Client: The target is a FaeA/PapI family transcriptional regulator from Enterobacterales, possibly one domain of it, and the binder is a nanobody of 121 residues.
Target: MEGCNKGKQDNYSVIIDVIKYKFYCGEQWVSTRQIADAANMTIYQARQYLMSLSDAGVVIRAGGGKGGKVRWSLNY
Starting binder: QVQLVESGGGLVQAGGSLRLSCAASGYTLSNYDMGWFRQAPGKEREGVAAMNSDGSLALYADSVKGRFTISRDKGKNTVYLQMDSLKPEDTATYYCAALDSSSYSPIPSHWGQGTQVTVSS

This is the structural model for those sequences.
Amino acid sequence: MEGCNKGKQDNYSVIIDVIKYKFYCGEQWVSTRQIADAANMTIYQARQYLMSLSDAGVVIRAGGGKGGKVRWSLNY
Amino acid sequence: QVQLVESGGGLVQAGGSLRLSCAASGYTLSNYDMGWFRQAPGKEREGVAAMNSDGSLALYADSVKGRFTISRDKGKNTVYLQMDSLKPEDTATYYCAALDSSSYSPIPSHWGQGTQVTVSS
Repeated sequence: MEGCNKGKQDNYSVIIDVIKYKFYCGEQWVSTRQIADAANMTIYQARQYLMSLSDAGVVIRAGGGKGGKVRWSLNY
Repeated sequence: QVQLVESGGGLVQAGGSLRLSCAASGYTLSNYDMGWFRQAPGKEREGVAAMNSDGSLALYADSVKGRFTISRDKGKNTVYLQMDSLKPEDTATYYCAALDSSSYSPIPSHWGQGTQVTVSS
């Protein structure tokens, strides 16, 4: 694993970059599907990384209540 | 001092193409995420394309997706924006920007002076 990461972003960094770049392009809040598609991973993988980032205080989760999709933003 | 200089702007007919360049001096861009932004008169500056430092991730605003391509030159301190199928709505001052890839802040650390792109109908 460690030897394979040289010169390549880990999945946490890719997810952060997706949210950041979407923010630059006018999307303040980004869905789990948008992140998964842009980061080329499954929705399940993206959700697991995003939950960890949320627990670490790196991202803010919103929505996900009745009928609403979960949306993410950077906590900066 | 770090400086970013955009070039390649100009006047072009709708449906035409332009290629913008952004050259850096005073530091190496290989450690920075890079973005292209634009600002039309009376509007807020908006991001149109961004690319991470190793070029493995590129994202675009929906309004330019499929028409614009961001790229970077590994051997040069240069980032490009290829703009195809240009529309009058693309008329704006275009800026390149750099940000520290280790920052969670979406605020770019360095901005260029801008280059004008005008698309006539």
Where do they meet?

Consultant: Mostly on the target's helical residues I16, D17, V18, K20, Y21, Y24 and C25, with K8, Q9, V58 and Y76 from its loops. On the binder, counting straight along the chain, CDR1 offers D33, CDR2 offers A50, N52, L57 and L59, and CDR3 offers L99, S103, Y104, P106 and P108. Framework residues F37, G47 and A61 help at Y24 and C25. The binder's D33 and D62 sit near target acids D17 and E27, an awkward pairing of like charges. Every structure and effect we discuss is a structural model's prediction: plausible, but not verified by experiment.

Client: Take L59Y/L99Y/P106S. In the binder, L59 lies against target V18 and Y21, L99 against Y24, and P106 against F23 and Y76, with a backbone H-bond to Y24. Does this mutant retain less affinity for the target than the reference?

Consultant: Yes, it is predicted to retain less, so the reference stands. The model finds no dependable placement, so new contacts can't be read. Two larger, more polar rings in place of leucines may suit this greasy surface poorly, but the three substitutions can't be separated.

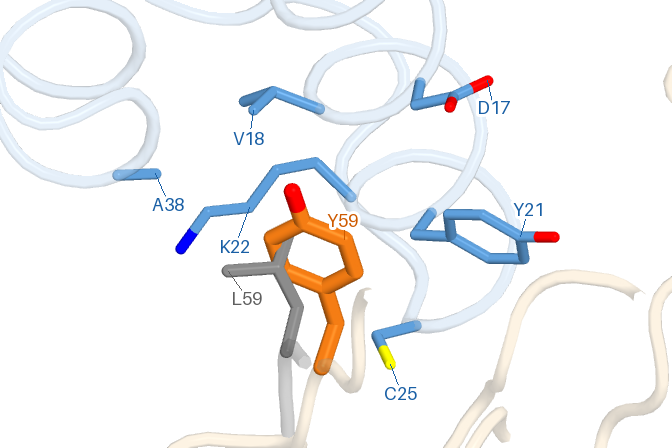
L59Y in the binder, with the old side chain gray, the new one orange and target residues D17, V18, Y21, K22, C25 and A38 blue. In every panel, a dashed line is a polar contact in that particular model; the text goes by what most predictions agree on, which may be fewer bonds.

Client: Next, S103Y/I107L, both in CDR3. S103 gives only a backbone H-bond to target K20, and I107 grazes Y24. Is the binder improved?

Consultant: It appears so; binding is predicted to be better, and this mutant becomes the reference. Y103 now rests on target V58 and L74, while L107 still just grazes Y24. The neighboring Y104 gives up I16 and V58. The likely gain is a broad aromatic surface where serine offered almost none, though I107L came along with it.

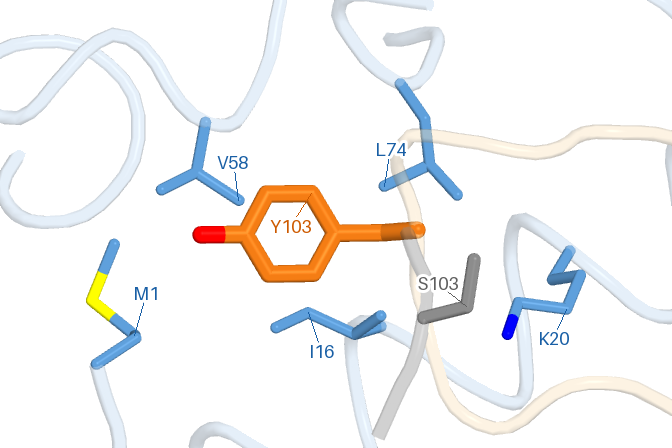
S103Y in the binder, near target residues M1, I16, K20, V58 and L74.

Client: Now L59F/S105K/P106I. L59 covers target V18 and Y21, S105 skims Y24, and P106 sits on F23 and Y76. Which direction does binding move?

Consultant: Downward, by prediction, and the reference is kept. F59 keeps Y21 but loses V18, and the binder's L57 also leaves Y21. K105 skims K20, another positive charge, while I106 holds F23 and Y76 and adds a backbone H-bond to Y24. The weaker CDR2 packing may be the cost, but no single substitution can be blamed.

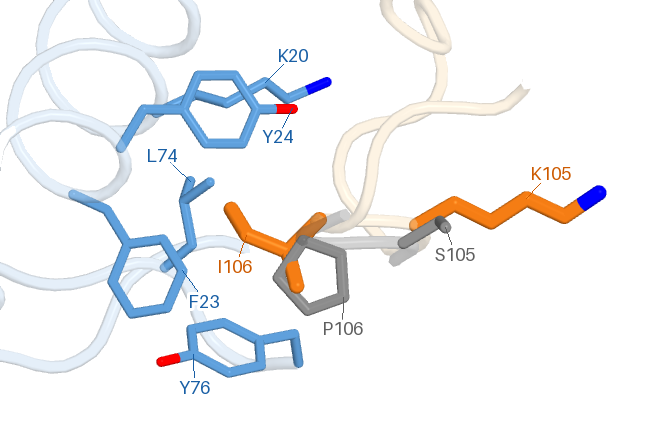
P106I and S105K in the binder, near target residues K20, F23, Y24, L74 and Y76.

Client: My colleague thinks N52K/P106M binds the target more poorly than the reference. N52 has an H-bond to target Q9, and P106 touches F23 and Y76. Is that true?

Consultant: No, binding is predicted to be comparable, and the reference stays. K52 forms a salt bridge with target D17, an H-bond to S13, and contacts with V14 and Y21. M106 reaches K20, F23, L74 and Y76, with a backbone H-bond to Y24. The contacts don't explain why so much new interaction brings no predicted gain.

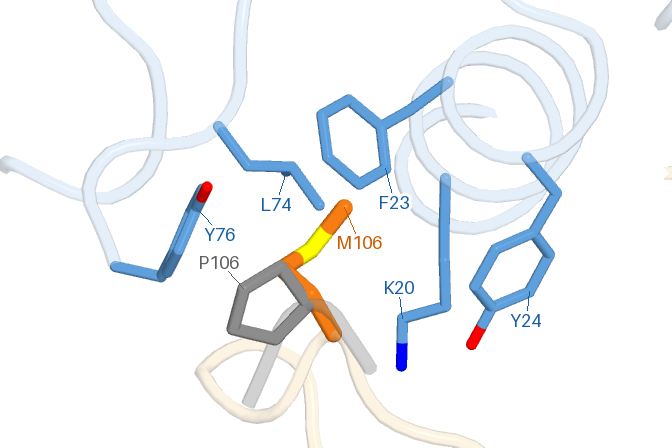
P106M in the binder, near target residues K20, F23, Y24, L74 and Y76.

Client: What about D33N/N52S/L107R? D33 sits close to target D17 but also packs against Y21 and H-bonds to it. N52 H-bonds to Q9, and L107 grazes Y24. Does this mutant retain less affinity than the reference?

Consultant: Yes, far less by prediction, so it is dropped. The pose is not dependable, so its contacts say nothing. Removing D33's negative charge near D17 might have looked helpful, but any such relief is not enough here. Which substitution does the harm is unknown.

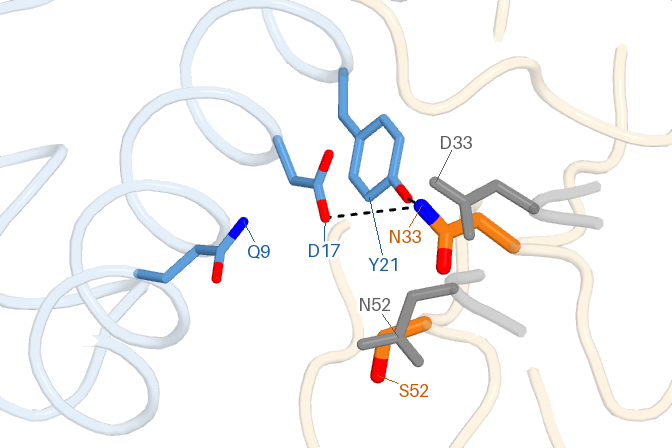
D33N and N52S in the binder, near target residues Q9, D17 and Y21.

Client: Consider A50Y/D100E/L107S. A50, in CDR2, touches target Y21; D100, in CDR3, has a backbone H-bond to K20; L107 grazes Y24. Is the binder improved?

Consultant: It appears not; binding is predicted to worsen, and the reference remains. Y50 packs on target D17 and Y21 and H-bonds to D17, and D33 gains a salt bridge with K20. Against that, D33 loses its H-bond to Y21, L57 leaves Y21, and E100 only brushes K20. The new polar contacts apparently don't repay what is lost around Y21.

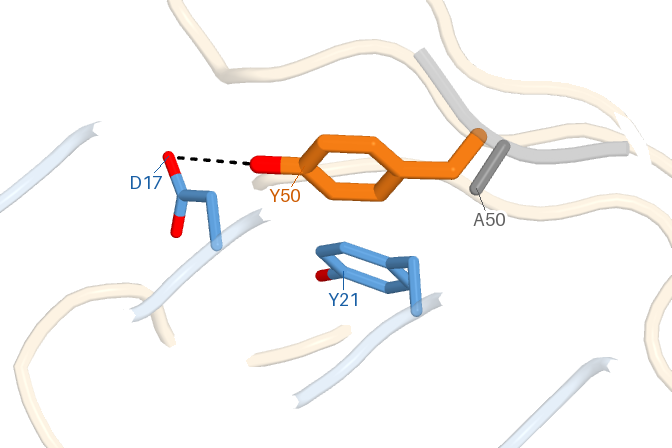
A50Y in the binder, near target residues D17 and Y21.

Client: Then L59V/D100W/P108T. L59 packs on target V18 and Y21, D100 has its backbone H-bond to K20, and P108 lies on Y24. Which direction does binding move?

Consultant: Sharply downward, by prediction; the reference is unchanged. No reliable pose emerges. Valine and threonine are both smaller than what they replace and may cover less of the target, while tryptophan is far bulkier than aspartate. The three effects remain tangled.

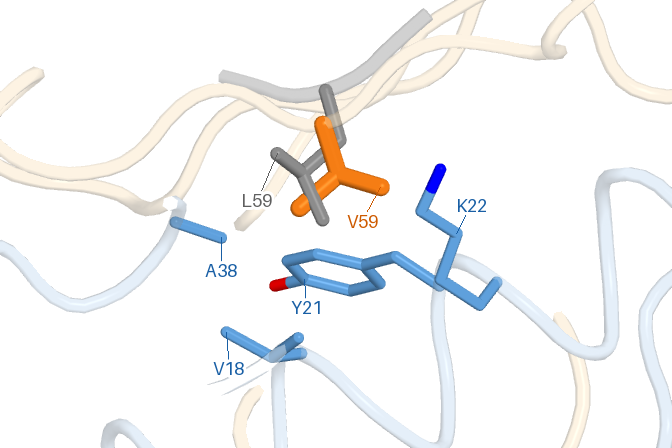
L59V in the binder, near target residues V18, Y21, K22 and A38.

Client: Here is a single substitution, D54L in CDR2. D54 does little more than brush target G7. Does my colleague have it right that this mutant binds more poorly than the reference?

Consultant: No, it is predicted to bind more strongly, and it becomes the reference. L54 settles against target K8 and Q9. Leucine can probably bury itself against the carbon-rich stretches of those side chains, which the small charged aspartate did not do. As nothing else changed, the predicted gain belongs to this substitution.

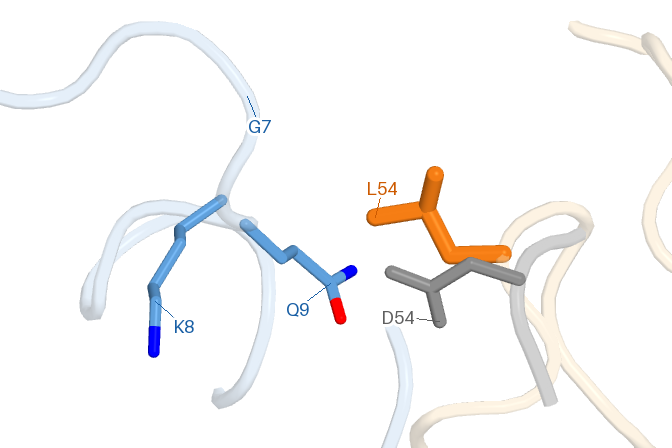
D54L in the binder, near target residues G7, K8 and Q9.

Client: Now D33Y/L57R. D33 packs on target Y21 and H-bonds to it, near D17, while L57 in CDR2 packs on D17 and Y21. Does the mutant retain less affinity than the reference?

Consultant: Yes, much less is expected, and the reference holds. The model gives no trustworthy pose. Arginine could in principle pair with D17, but it replaces a greasy contact with Y21, and D33 is altered too, so the cause stays open.

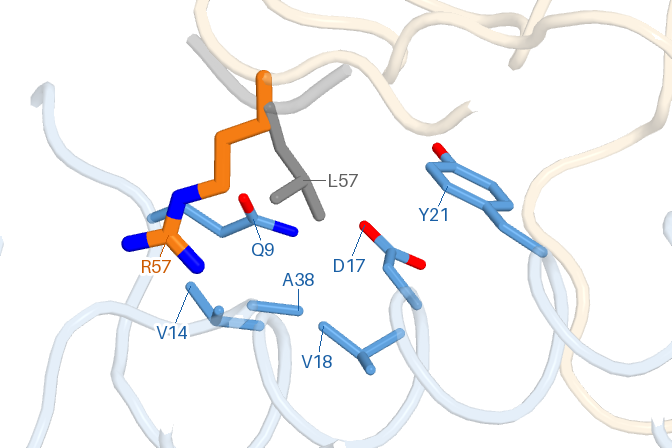
L57R in the binder, laid onto the earlier design's pose, near target residues Q9, V14, D17, V18, Y21 and A38.

Client: And L99F/Y104R in CDR3? L99 packs on target Y21 and Y24, and Y104 on Y76. Is the binder improved?

Consultant: It appears not; binding is predicted to fall far, and the reference stays. The placement is again unreliable. Phenylalanine's rigid ring may not fit where leucine did, but Y104R changes at the same time, so this pair alone can't settle it.

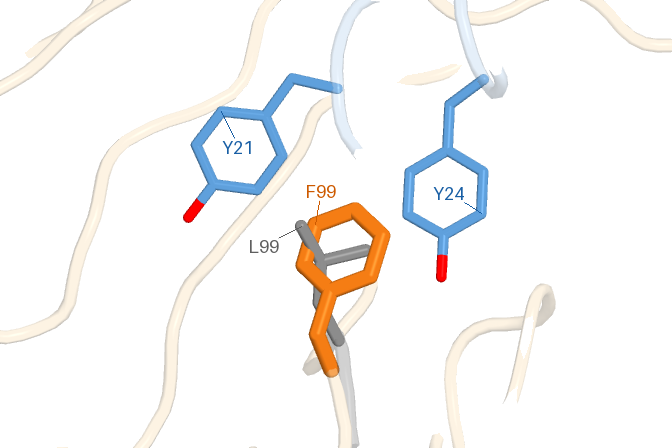
L99F in the binder, near target residues Y21 and Y24.

Client: Let me try A50F/D100P/Y104R. A50 touches target Y21, D100 now only brushes K20, and Y104 packs on Y76. Which direction does binding move?

Consultant: Upward, by prediction, and this is the new reference. F50 spreads over target Y21, Y24 and C25, P100 has a backbone H-bond to K20, and the binder's L59 also reaches K22. R104 keeps no steady contact. The large nonpolar ring at 50 is the likeliest contributor, though the three substitutions aren't separated.

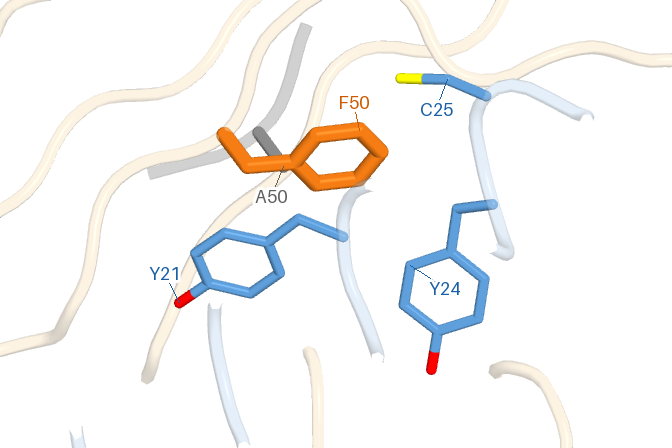
A50F in the binder, near target residues Y21, Y24 and C25.

Client: Next, P106K alone. P106 now merely skims target Y24. Would you agree with my colleague that this mutant binds more poorly than the reference?

Consultant: No, binding is predicted to be comparable, so the reference is kept. K106 lies along target F23 and Y76 and adds a backbone H-bond to Y24, and L57 also touches D17. Perhaps the cost of pinning down a flexible, charged lysine cancels those contacts.

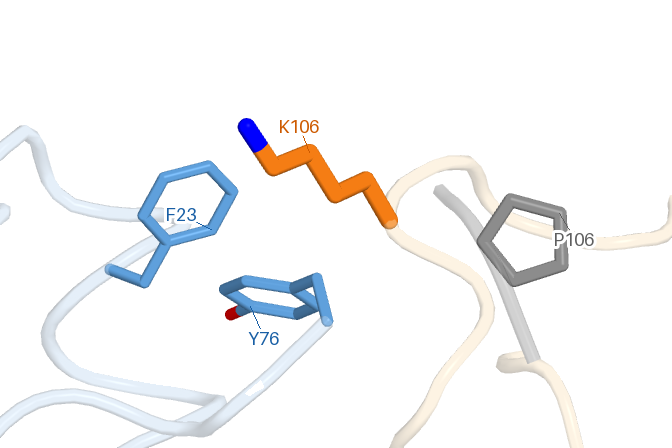
P106K in the binder, near target residues F23 and Y76.

Client: What of R104Y/L107D? R104 has no steady target contact, and L107 grazes Y24. Does this mutant retain less affinity than the reference?

Consultant: No, it is predicted to retain about the same, and the reference stays. Y104 brushes target Y76, and D107 touches nothing steadily. Both residues seem to sit at the edge of the interface, where side chains matter little.

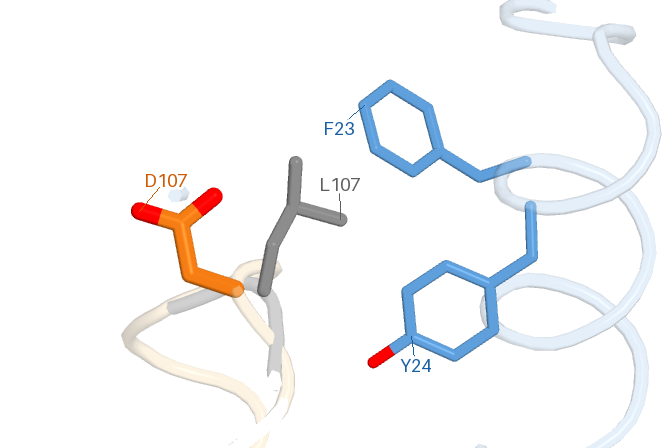
L107D in the binder, near target residues F23 and Y24.

Client: Now L99Y/L107W. L99 packs on target Y21 and Y24, and L107 grazes Y24. Is the binder improved?

Consultant: It appears not; a large loss is predicted, and the reference remains. Y99 keeps target Y24 but not Y21, while W107 gains F23. N52 and S56 pick up H-bonds to D17 and Q9, yet F37 leaves Y24, A61 leaves C25 and L59 leaves K22. The bulkier rings may disturb the packing around Y24, though the pair can't be split.

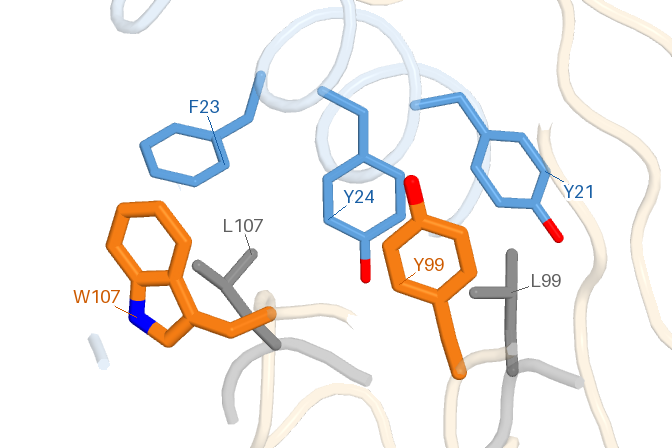
L99Y and L107W in the binder, near target residues Y21, F23 and Y24.

Client: And L99F by itself, from the same contacts with target Y21 and Y24? Which direction does binding move?

Consultant: Far downward, by prediction; the reference is unchanged. The pose shifts: F99 keeps only Y24, D33 loses its H-bond to Y21, G47 its backbone pairing with Y24, and F50 its hold on C25. A61 gains a backbone H-bond to Y21. Here the loss does trace to position 99, where a flat ring probably can't take the place of leucine's compact shape.

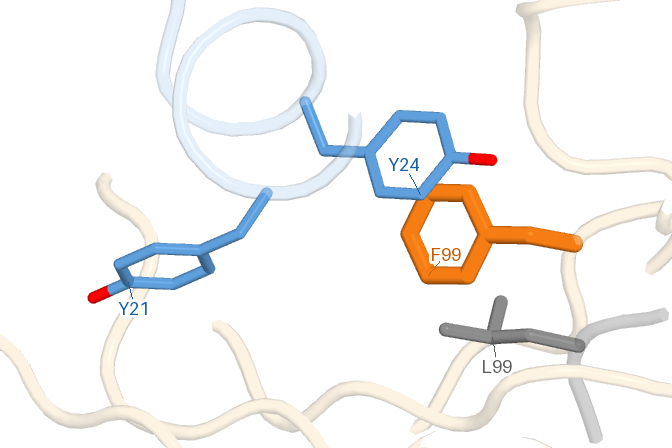
L99F in the binder, near target residues Y21 and Y24.

Client: Then L107D alone, where L107 grazes target Y24. My colleague expects poorer binding than the reference. Is that so?

Consultant: No, the prediction is comparable binding, and the reference stays. D107 has no steady contact, and P108 lets go of Y24. A side chain that contributed so little is probably cheap to replace.

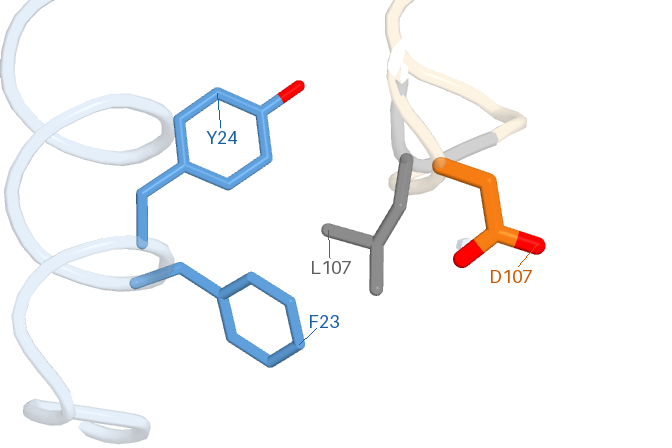
L107D in the binder, near target residues F23 and Y24.

Client: Which design is best overall, then?

Consultant: The A50F/D100P/Y104R mutant, which also carries S103Y, I107L and D54L. It is predicted to bind far better than the starting binder, with moderate confidence in its modelled interface.
Best design: QVQLVESGGGLVQAGGSLRLSCAASGYTLSNYDMGWFRQAPGKEREGVAFMNSLGSLALYADSVKGRFTISRDKGKNTVYLQMDSLKPEDTATYYCAALPSSYRSPLPSHWGQGTQVTVSS

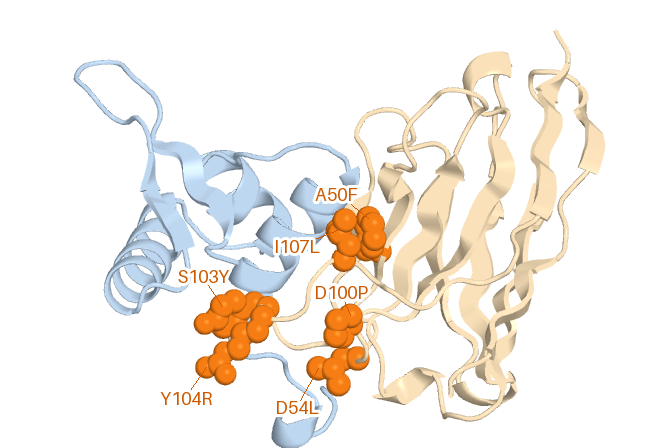
The whole complex, with the target pale blue, the binder pale orange and the side chains that differ from the start shown as orange spheres.

Client: What does this target want from a binder?

Consultant: The predictions favor a greasy patch centered on target Y21 and Y24. Position 99 should stay leucine: phenylalanine alone is predicted to cost a lot, and tyrosine appears only in losing mutants. Position 50 seems to favor phenylalanine, which covers Y21, Y24 and C25; tyrosine there came in a losing set, so the preference is likely but not isolated. Position 54 wants leucine against K8 and Q9, the clearest single gain. Position 103 probably wants tyrosine, which reaches I16 and V58 in the best design.

Keep L59 and L57, which cover V18 and Y21; every replacement tried there came in a losing combination, so this is caution rather than proof. The same goes for D33, whose H-bond to Y21 may outweigh its closeness to D17. Positions 106 and 107 are more forgiving: P106K and L107D each leave predicted binding flat. Above all, avoid bulkier rings at 99, and don't judge a substitution by its number of new contacts, since several mutants gain contacts without any predicted benefit.